# A minibinder at the strand edge of LSm3

The starting design is an 83-residue minibinder that lays one strand along the U6 snRNA-associated Sm-like protein LSm3, with helices covering the adjoining surface. All structures and binding outcomes here are computed, and none is measured.

Target: MADDVDQQQTTNTVEEPLDLIRLSLDERTYVKMRNDRELRGRLHAYDQHLNMILGDVEETIYKSTKQNIPMLFVRGDGIVLVAPPLRVG

Starting design: PKPILVKLKKKDGKYVAKVFVYDDEKDEFKLVQIKEFENLEDAAKYLVRVMRDADDYDVQFEGFTEEEAIKLFKFLEEFLKNQ

Modelled complex:
């Protein structure tokens, strides 16, 4: 009996960073940068290098300085973390 | 190396890029160049050139719809790939 035939049940959700980011398309997304910048904005586009276009962006620098940016190009090589939107909200 | 900020604004069917360089003494970005383009592709080529010449940069957009931003992104992706 091939009990491993349905192993897709365990691989659905987490292993592909780009697949996780794809779920964030057109949603508010959290992006943490290497230089202590935190970005929250609507994800309009991304590529395989994690370059992104974010809209309606709230930028927080050093956890204290905030600014709003209508639309921002984000370099993929500066990203530490991308978090999808909260599903409850 | 000083941080560069580029602001690209779409206005009246044209694209205006303003390039700022960070001034350490005044703790502010100082405008050093303005370029105007008739189409998005030429604006994107210019942006890529700035991105290639700078180690630390930020690029912001104003006046773009989501559709236009995605089109701009596709040009940037294409031109950056050819570096």
């Amino acid at each position: 009996m091939a009990d491993d035939v349905d192993q897709q049940q365990t691989t659905n959700t987490v292993e592909e960073p780009l697949d996780l980011i794809r779920l964030s398309l057109d949603e508010r997304t959290y992006v943490k940068m290497r230089n202590d910048r935190e970005l929250r904005g609507r994800l309009h586009a991304y590529d395989q290098h994690l370059n992104m276009i974010l809209g309606d962006v709230e930028e927080t620098i050093y956890k204290s300085t905030k600014q709003n940016i209508p639309m921002l190009f984000v370099r993929g090589d500066g990203i530490v973390l991308v978090a999808p939107p909260l599903r409850v909200g | 190396p000083k941080p560069i900020l580029v602001k690209l604004k779409k206005k009246d069917g044209k694209y205006v890029a303003k390039v700022f360089v960070y001034d350490d003494e005044k703790d502010e970005f100082k405008l050093v160049q303005i370029k105007e383009f008739e189409n998005l592709e030429d604006a994107a080529k210019y942006l890529v050139r700035v991105m290639r010449d700078a180690d630390d940069y930020d690029v912001q957009f104003e006046g773009f719809t989501e559709e236009e931003a995605i089109k701009l992104f596709k040009f940037l992706e294409e031109f950056l790939k050819n570096q």

On the binder's fourth strand, V59 and F61 make backbone hydrogen bonds with target F73 and M71, and D58 forms a salt bridge with target R37. The second helix sets the binder's own F73 into a patch formed by target A45, Y46, D47, N51, M52, I53 and F73. The loop before the fourth strand lies by target R75.

Mutations always refer to the binder. Each trial is compared with the reference, the best design up to that point.

## The second helix and the paired strand

Once E77T is made, the binder is predicted to grip the target more tightly than the starting design does. On the second helix, E77 presses its negative charge against target D47, whereas neutral threonine only grazes target D47 and N51. Relief of that repulsion probably outweighs the loss of binder D55's hydrogen bond to target R75. This becomes the reference.

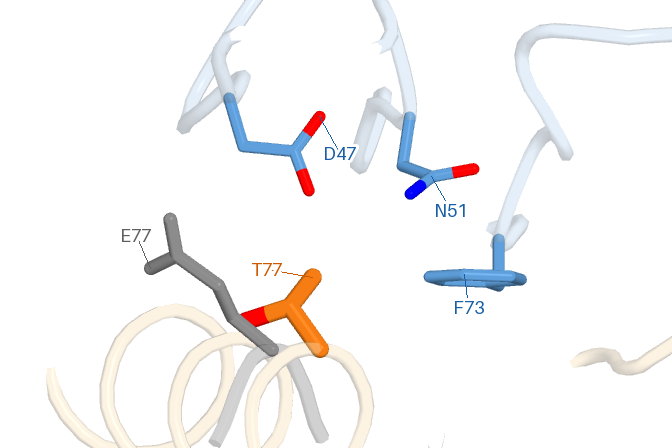
E77T beside target D47, N51 and F73, with the old side chain gray, the new one orange and target residues blue. Throughout, dashed lines are the polar contacts of just the one model drawn; the text counts only contacts that most of the models share.

With Q60G in place, predicted binding is weaker. Q60, on the paired strand, rests against target I69, which glycine hardly reaches. The pose shifts, bringing new contacts with target I61 and T65 but separating binder F61 from target L72. Glycine probably costs both contact surface and strand stiffness. The reference stays.

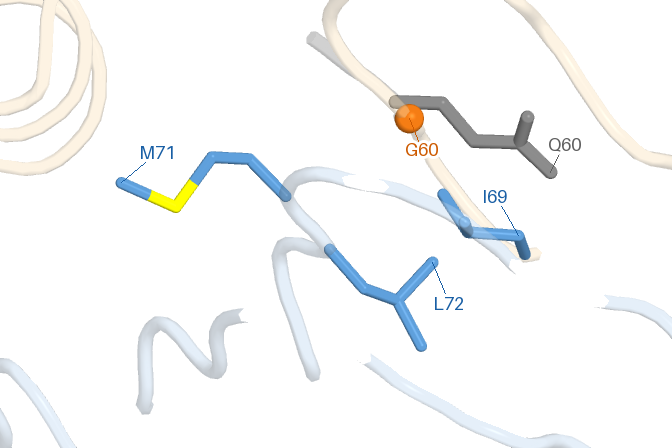
Q60G with target I69, M71 and L72.

## The loop and the first helix

With D53P/Y57F, the binder plausibly binds better, according to the prediction. Y57 had leaned on and hydrogen-bonded to target R75, while phenylalanine turns to target F73. Binder M51 and A54 gain backbone hydrogen bonds to target R75, and binder D56 bonds to target N35. P53 has no lasting contact but may stiffen the loop. The credit cannot be divided, and both mutations are carried forward.

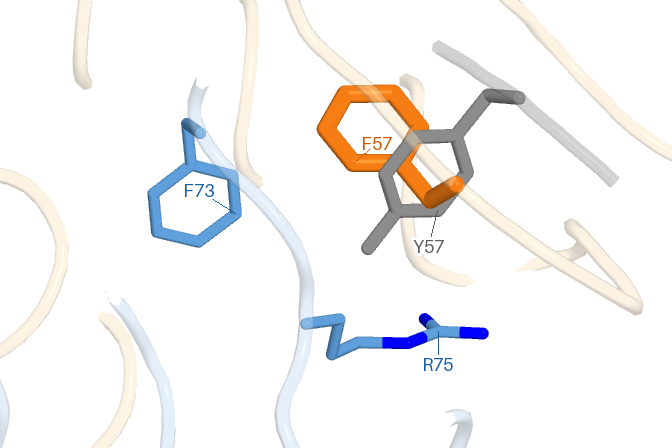
Y57F with target F73 and R75.

The E41D variant is predicted to be a far worse binder. Neither acid at this first-helix position has a steady target contact, yet the hydrogen bonds just gained to target R75 and N35 vanish. Aspartate suits helices less well than glutamate, so the effect may pass through the fold. The reference is unchanged.

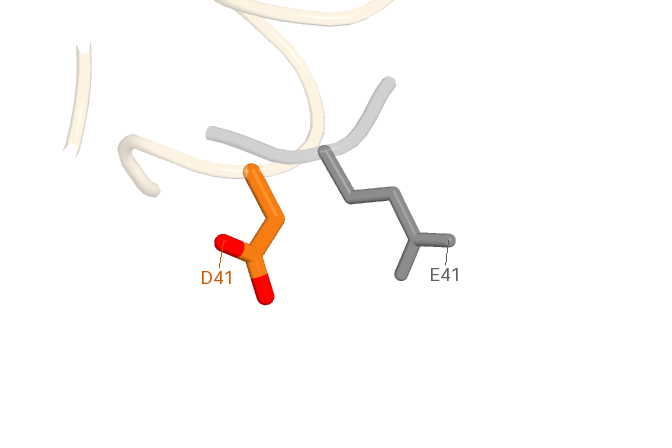
E41D, with no target residue near enough to draw.

## The fourth strand and the helix beside it

Should D55Y/F57Y/V59N/I70A be adopted, the target is expected to be held more weakly. N59 keeps the backbone pairing, but positions 57 and 59 both lose their side-chain contact with target F73. A70 no longer reaches target H44, Y55 finds no partner, and the backbone bonds to target R75 go. Reduced nonpolar contact may contribute, and the set is dropped.

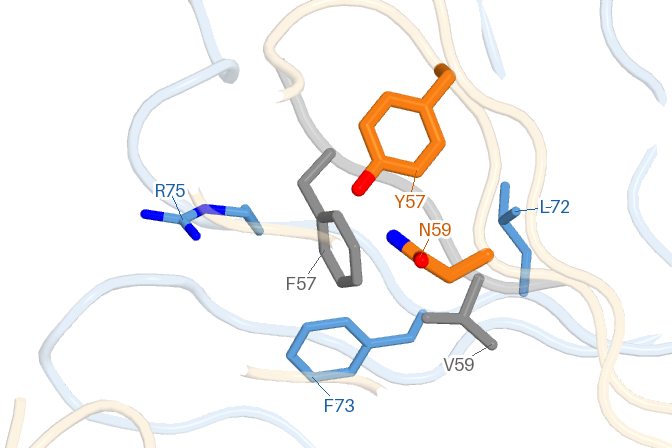
V59N and F57Y with target L72, F73 and R75.

Once K11V/D58N/F61I/F73L is made, the modelled grip is looser. N58 gives up the salt bridge to target R37. I61 keeps target M71 but loses target I53, L72 and F73, while binder L73 fills less of its patch. Position 11 is away from the interface. The lost charge and smaller side chains are all possible causes, and the reference stands.

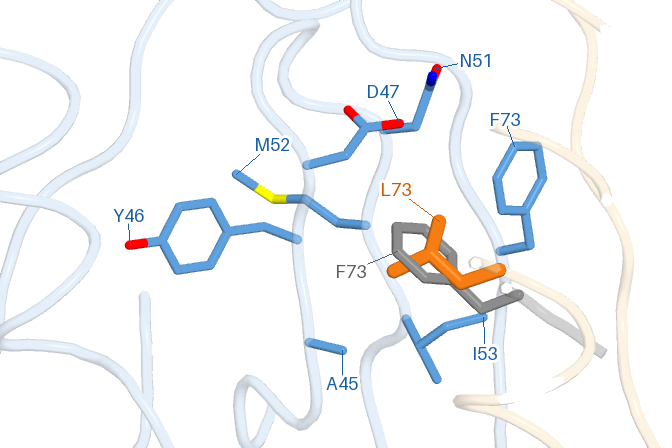
F73L with target A45, Y46, D47, N51, M52, I53 and F73.

With F57M/E66I in place, computed binding is weaker. M57 leaves target F73 and only brushes target R75. On the second helix, I66 stays against target H44, shedding both a hydrogen bond to it and a repulsion from target D26. With that mixed exchange, the lost ring at 57 is a reasonable suspect, though it is not isolated. Neither mutation is kept.

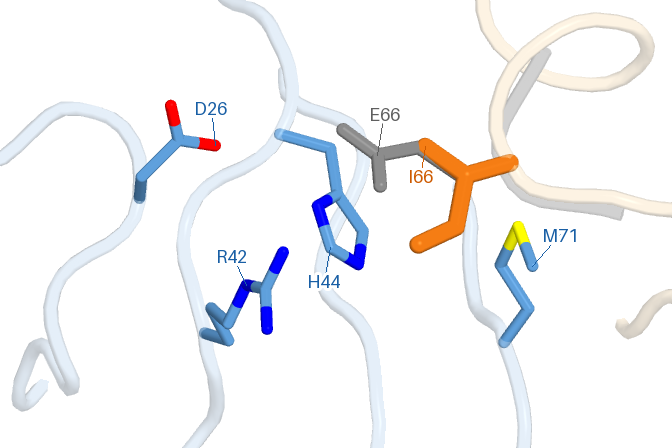
E66I with target D26, R42, H44 and M71.

With D58V/V59A/F61I/A69L, the prediction suggests worse binding. V58 trades the salt bridge for nonpolar contact, A59 loses its side-chain hold on target F73, and I61 again retains only target M71. L69 meets the same target M71 that alanine did. The backbone pairing survives, which suggests that it needs support from the side chains. The set is discarded.

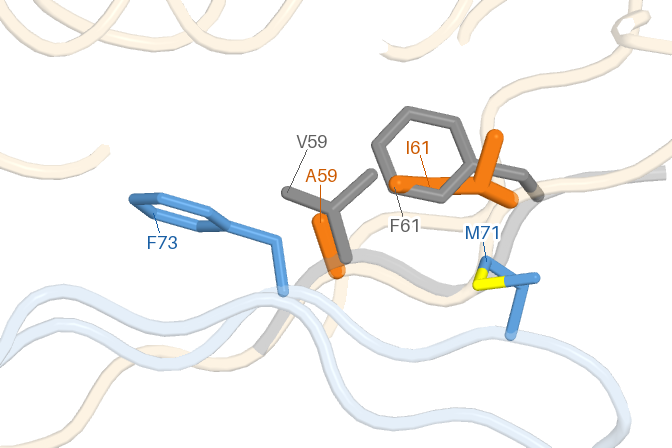
F61I and V59A with target M71 and F73, the old binder laid onto the new pose.

The D58N/F61Y/E68Q/F73L variant is predicted to be a far worse binder. It has no reliable placement, so its contacts cannot be read. E68 had no steady partner, but the other mutations alter the salt bridge and both central phenylalanines. A hydroxyl at 61 might be hard to bury among nonpolar target residues. The reference remains.

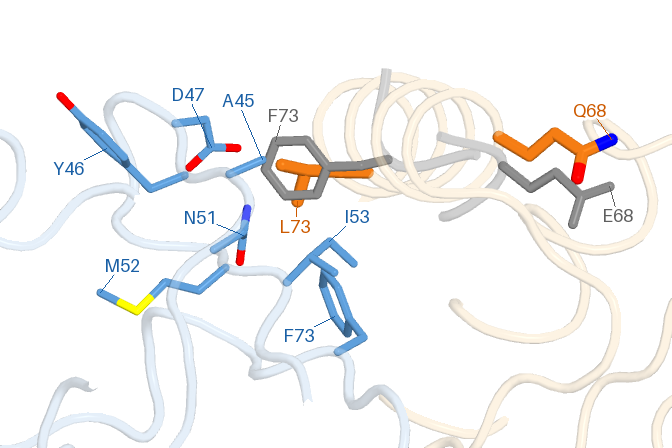
F73L and E68Q with target A45, Y46, D47, N51, M52, I53 and F73.

Should P3E/L40V/Q60I/E66V be adopted, the target is expected to be held more tightly. V66 loses the hydrogen bond to target H44 but stays against that residue, adds target M71 and removes the negative charge near target D26. I60 offers target I69 a nonpolar, strand-favoring partner. Positions 3 and 40 remain out of contact. No mutation is isolated, and all four enter the new reference.

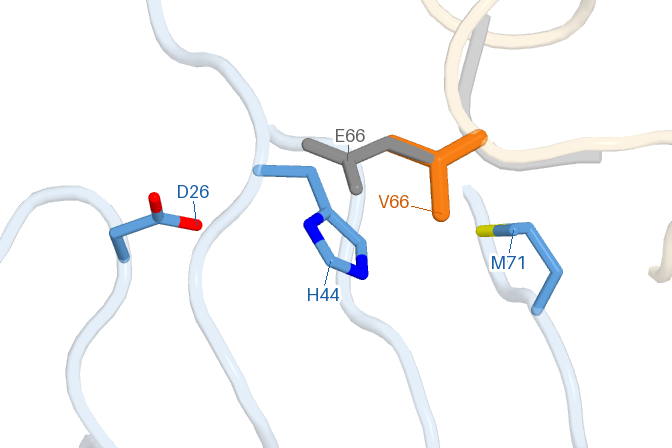
E66V with target D26, H44 and M71.

## The rim around target F73 and R75

Once M51Y/F57Y/D58N/L72I is made, the predicted grip is much looser. Y51, on the first helix, still meets target F73, but Y57 scarcely does, and the backbone bonds from positions 51 and 54 to target R75 disappear. N58 offers target R37 only a neutral hydrogen bond, while position 72 has no steady contact. Several small losses may add up. The reference stays.

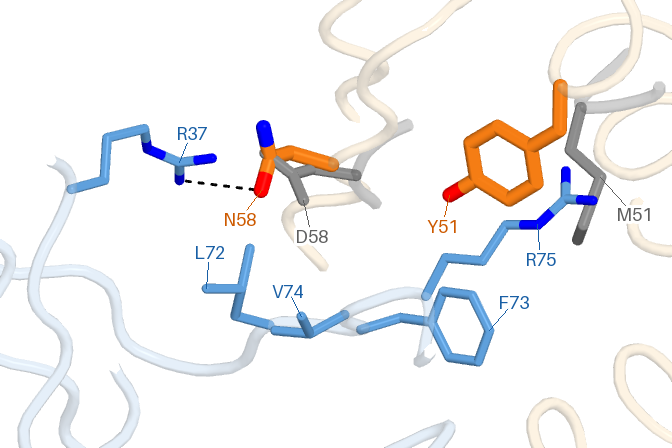
D58N and M51Y with target R37, L72, F73, V74 and R75.

With L80F in place, predicted binding is far weaker. Late in the second helix, leucine skims target N51, and phenylalanine skims target F73 instead. Binder F61 also loses target L72. These modest changes do not explain so large a drop, and L80 is retained.

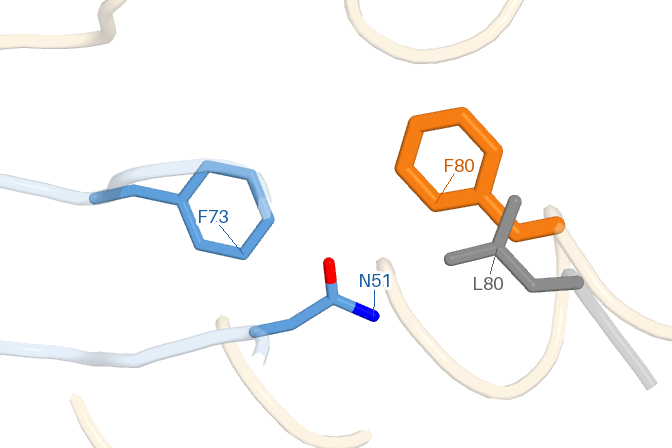
L80F with target N51 and F73.

With E3P/K11E/M51F/F57Y, the model suggests much worse binding. F51 and Y57 both leave target F73, lying toward target R75, whose backbone bonds from positions 51 and 54 are lost. Positions 3 and 11 stay clear of the target. The original pair at 51 and 57 appears to fit this corner better, and the set is dropped.

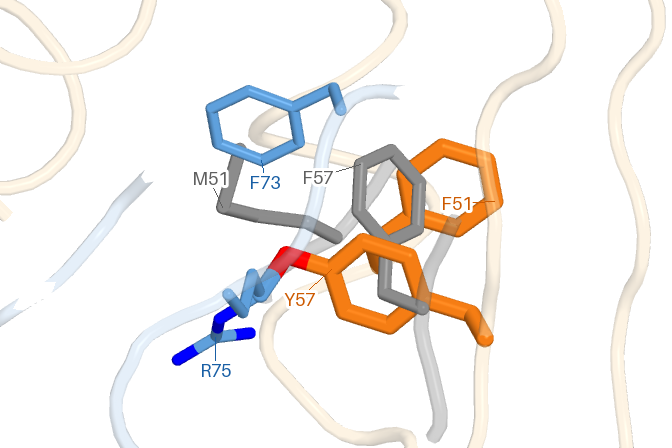
F57Y and M51F with target F73 and R75.

The A54D/D56E/T77H/L80E variant is predicted to be a worse binder. E56 hydrogen-bonds to target N35, but target R75 exchanges its backbone partners at binder 51 and 54 for binder R52. H77 makes less contact with target D47 than threonine did, and E80 has no steady partner. Both the loop and the helix may sit less snugly. Nothing is carried forward.

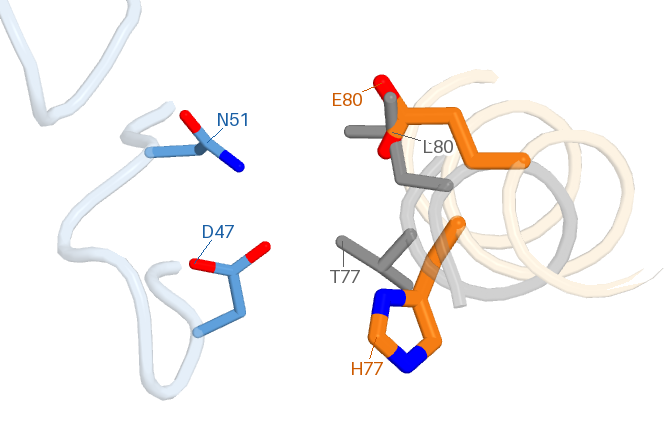
T77H and L80E with target D47 and N51.

## The helices and their contact faces

Should E41D/K71R be adopted, the target is expected to be held more weakly. Neither helical position makes a steady contact, before or after. Binder T77 gains target N51 while binder F61 loses target L72, which explains little. The result agrees with the earlier cost of E41D, and the reference stands.

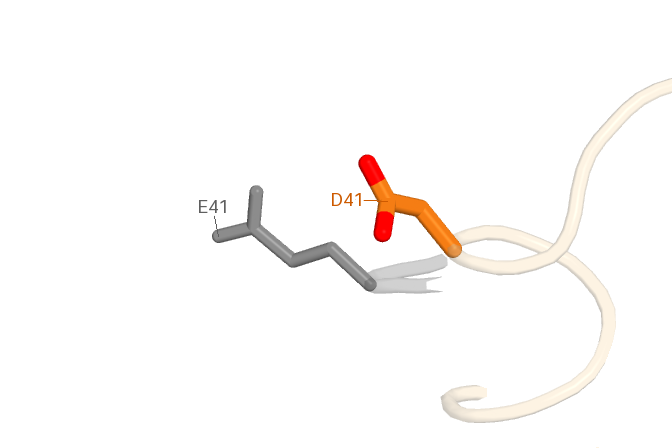
E41D, with no target residue within drawing range.

Once A54I/V59L/A69L/F73Y is made, the computed grip is far looser. No dependable pose emerges. Every mutation enlarges a residue that touched the target, and tyrosine adds a polar group to the central patch. Crowding is possible but cannot be assigned to one position. The set is discarded.

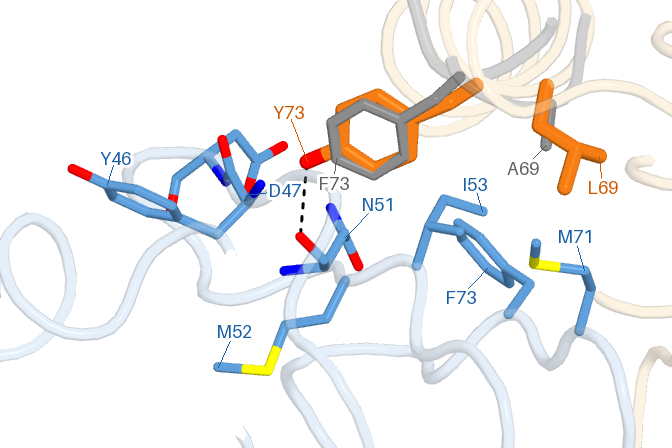
F73Y and A69L with target Y46, D47, N51, M52, I53, M71 and F73.

With M51L/K74P in place, predicted binding is weaker. L51 loses methionine's contacts with target F73 and R75, and binder F61 withdraws from target I53 and L72. P74 has no target partner, but proline lacks the backbone NH that a helix needs and may distort the second helix. Neither is kept.

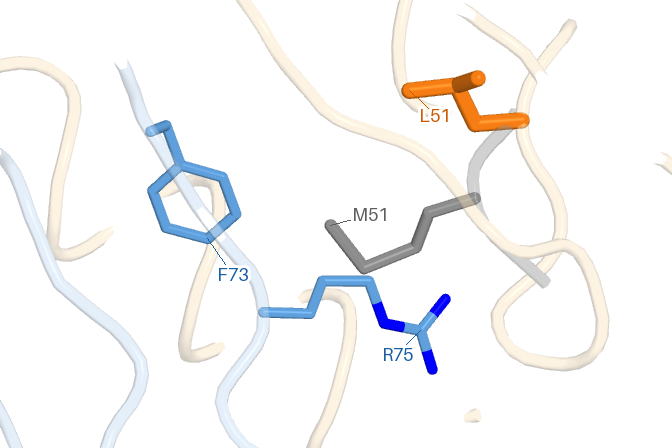
M51L with target F73 and R75.

With D55Q/D58L/V59W/F73S, the prediction points to worse binding. Serine retains only target I53 and F73 from the broad central patch. L58 loses the salt bridge, and Q55 has no steady partner. W59 reaches target F73 and R75, and binder E3 picks up target R37, but these gains apparently fall short. The reference remains.

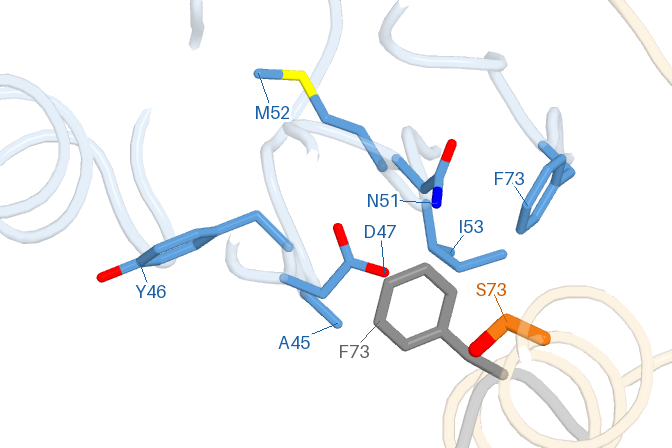
F73S with target A45, Y46, D47, N51, M52, I53 and F73.

The K74P variant is predicted to be a worse binder. Position 74 again has no steady contact, yet binder F57 loses target F73 and binder F61 loses target I53, despite small gains along the second helix. Proline is therefore costly even without M51L, probably by disturbing the helix beside binder F73. K74 stays.

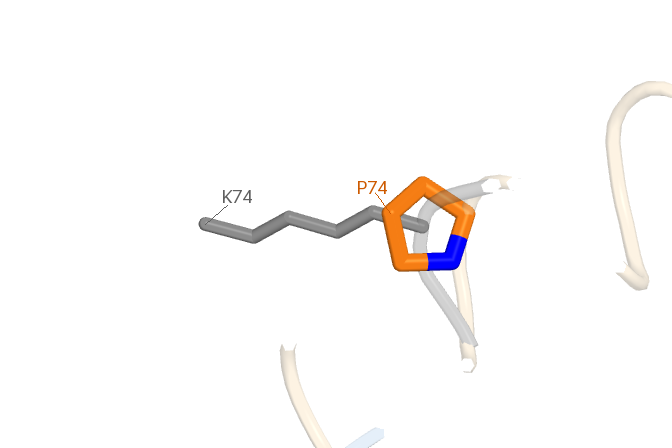
K74P, with no target residue close enough to show.

## The whole interface

The best design combines E77T, D53P/Y57F and P3E/L40V/Q60I/E66V. It is predicted to bind far better than the starting design, with a confidently modelled interface.

Final design: PKEILVKLKKKDGKYVAKVFVYDDEKDEFKLVQIKEFENVEDAAKYLVRVMRPADDFDVIFEGFTVEEAIKLFKFLTEFLKNQ

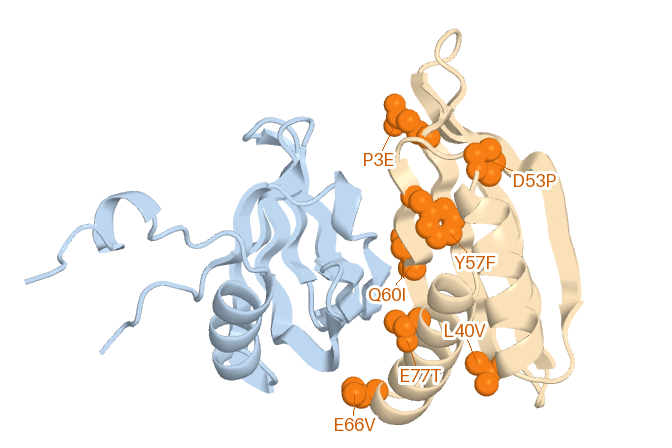
The final complex, with the target pale blue, the binder pale orange and side chains that differ from the start as orange spheres.

The predictions favor a binder strand that pairs with target M71 and F73 through positions 61 and 59, backed by nonpolar side chains. Phenylalanines at binder 61 and 73 cover the central patch, while binder M51, F57, V59 and L76 surround target F73. Binder I60 meets target I69, and V66 and A69 meet target M71. At the edges, the favored design keeps D58 opposite target R37 and offers backbone oxygens at 51 and 54 to target R75. Many of these preferences rest on grouped mutations, so they are firmer as a pattern than individually.

The predictions also favor neutral residues at binder 77 and, less certainly, 66, where acids face target D47 and D26. They argue against glycine at 60, phenylalanine at 80 and replacing the central phenylalanines. Aspartate at 41 and proline at 74 are also disfavored, even though neither position has a steady contact with the target.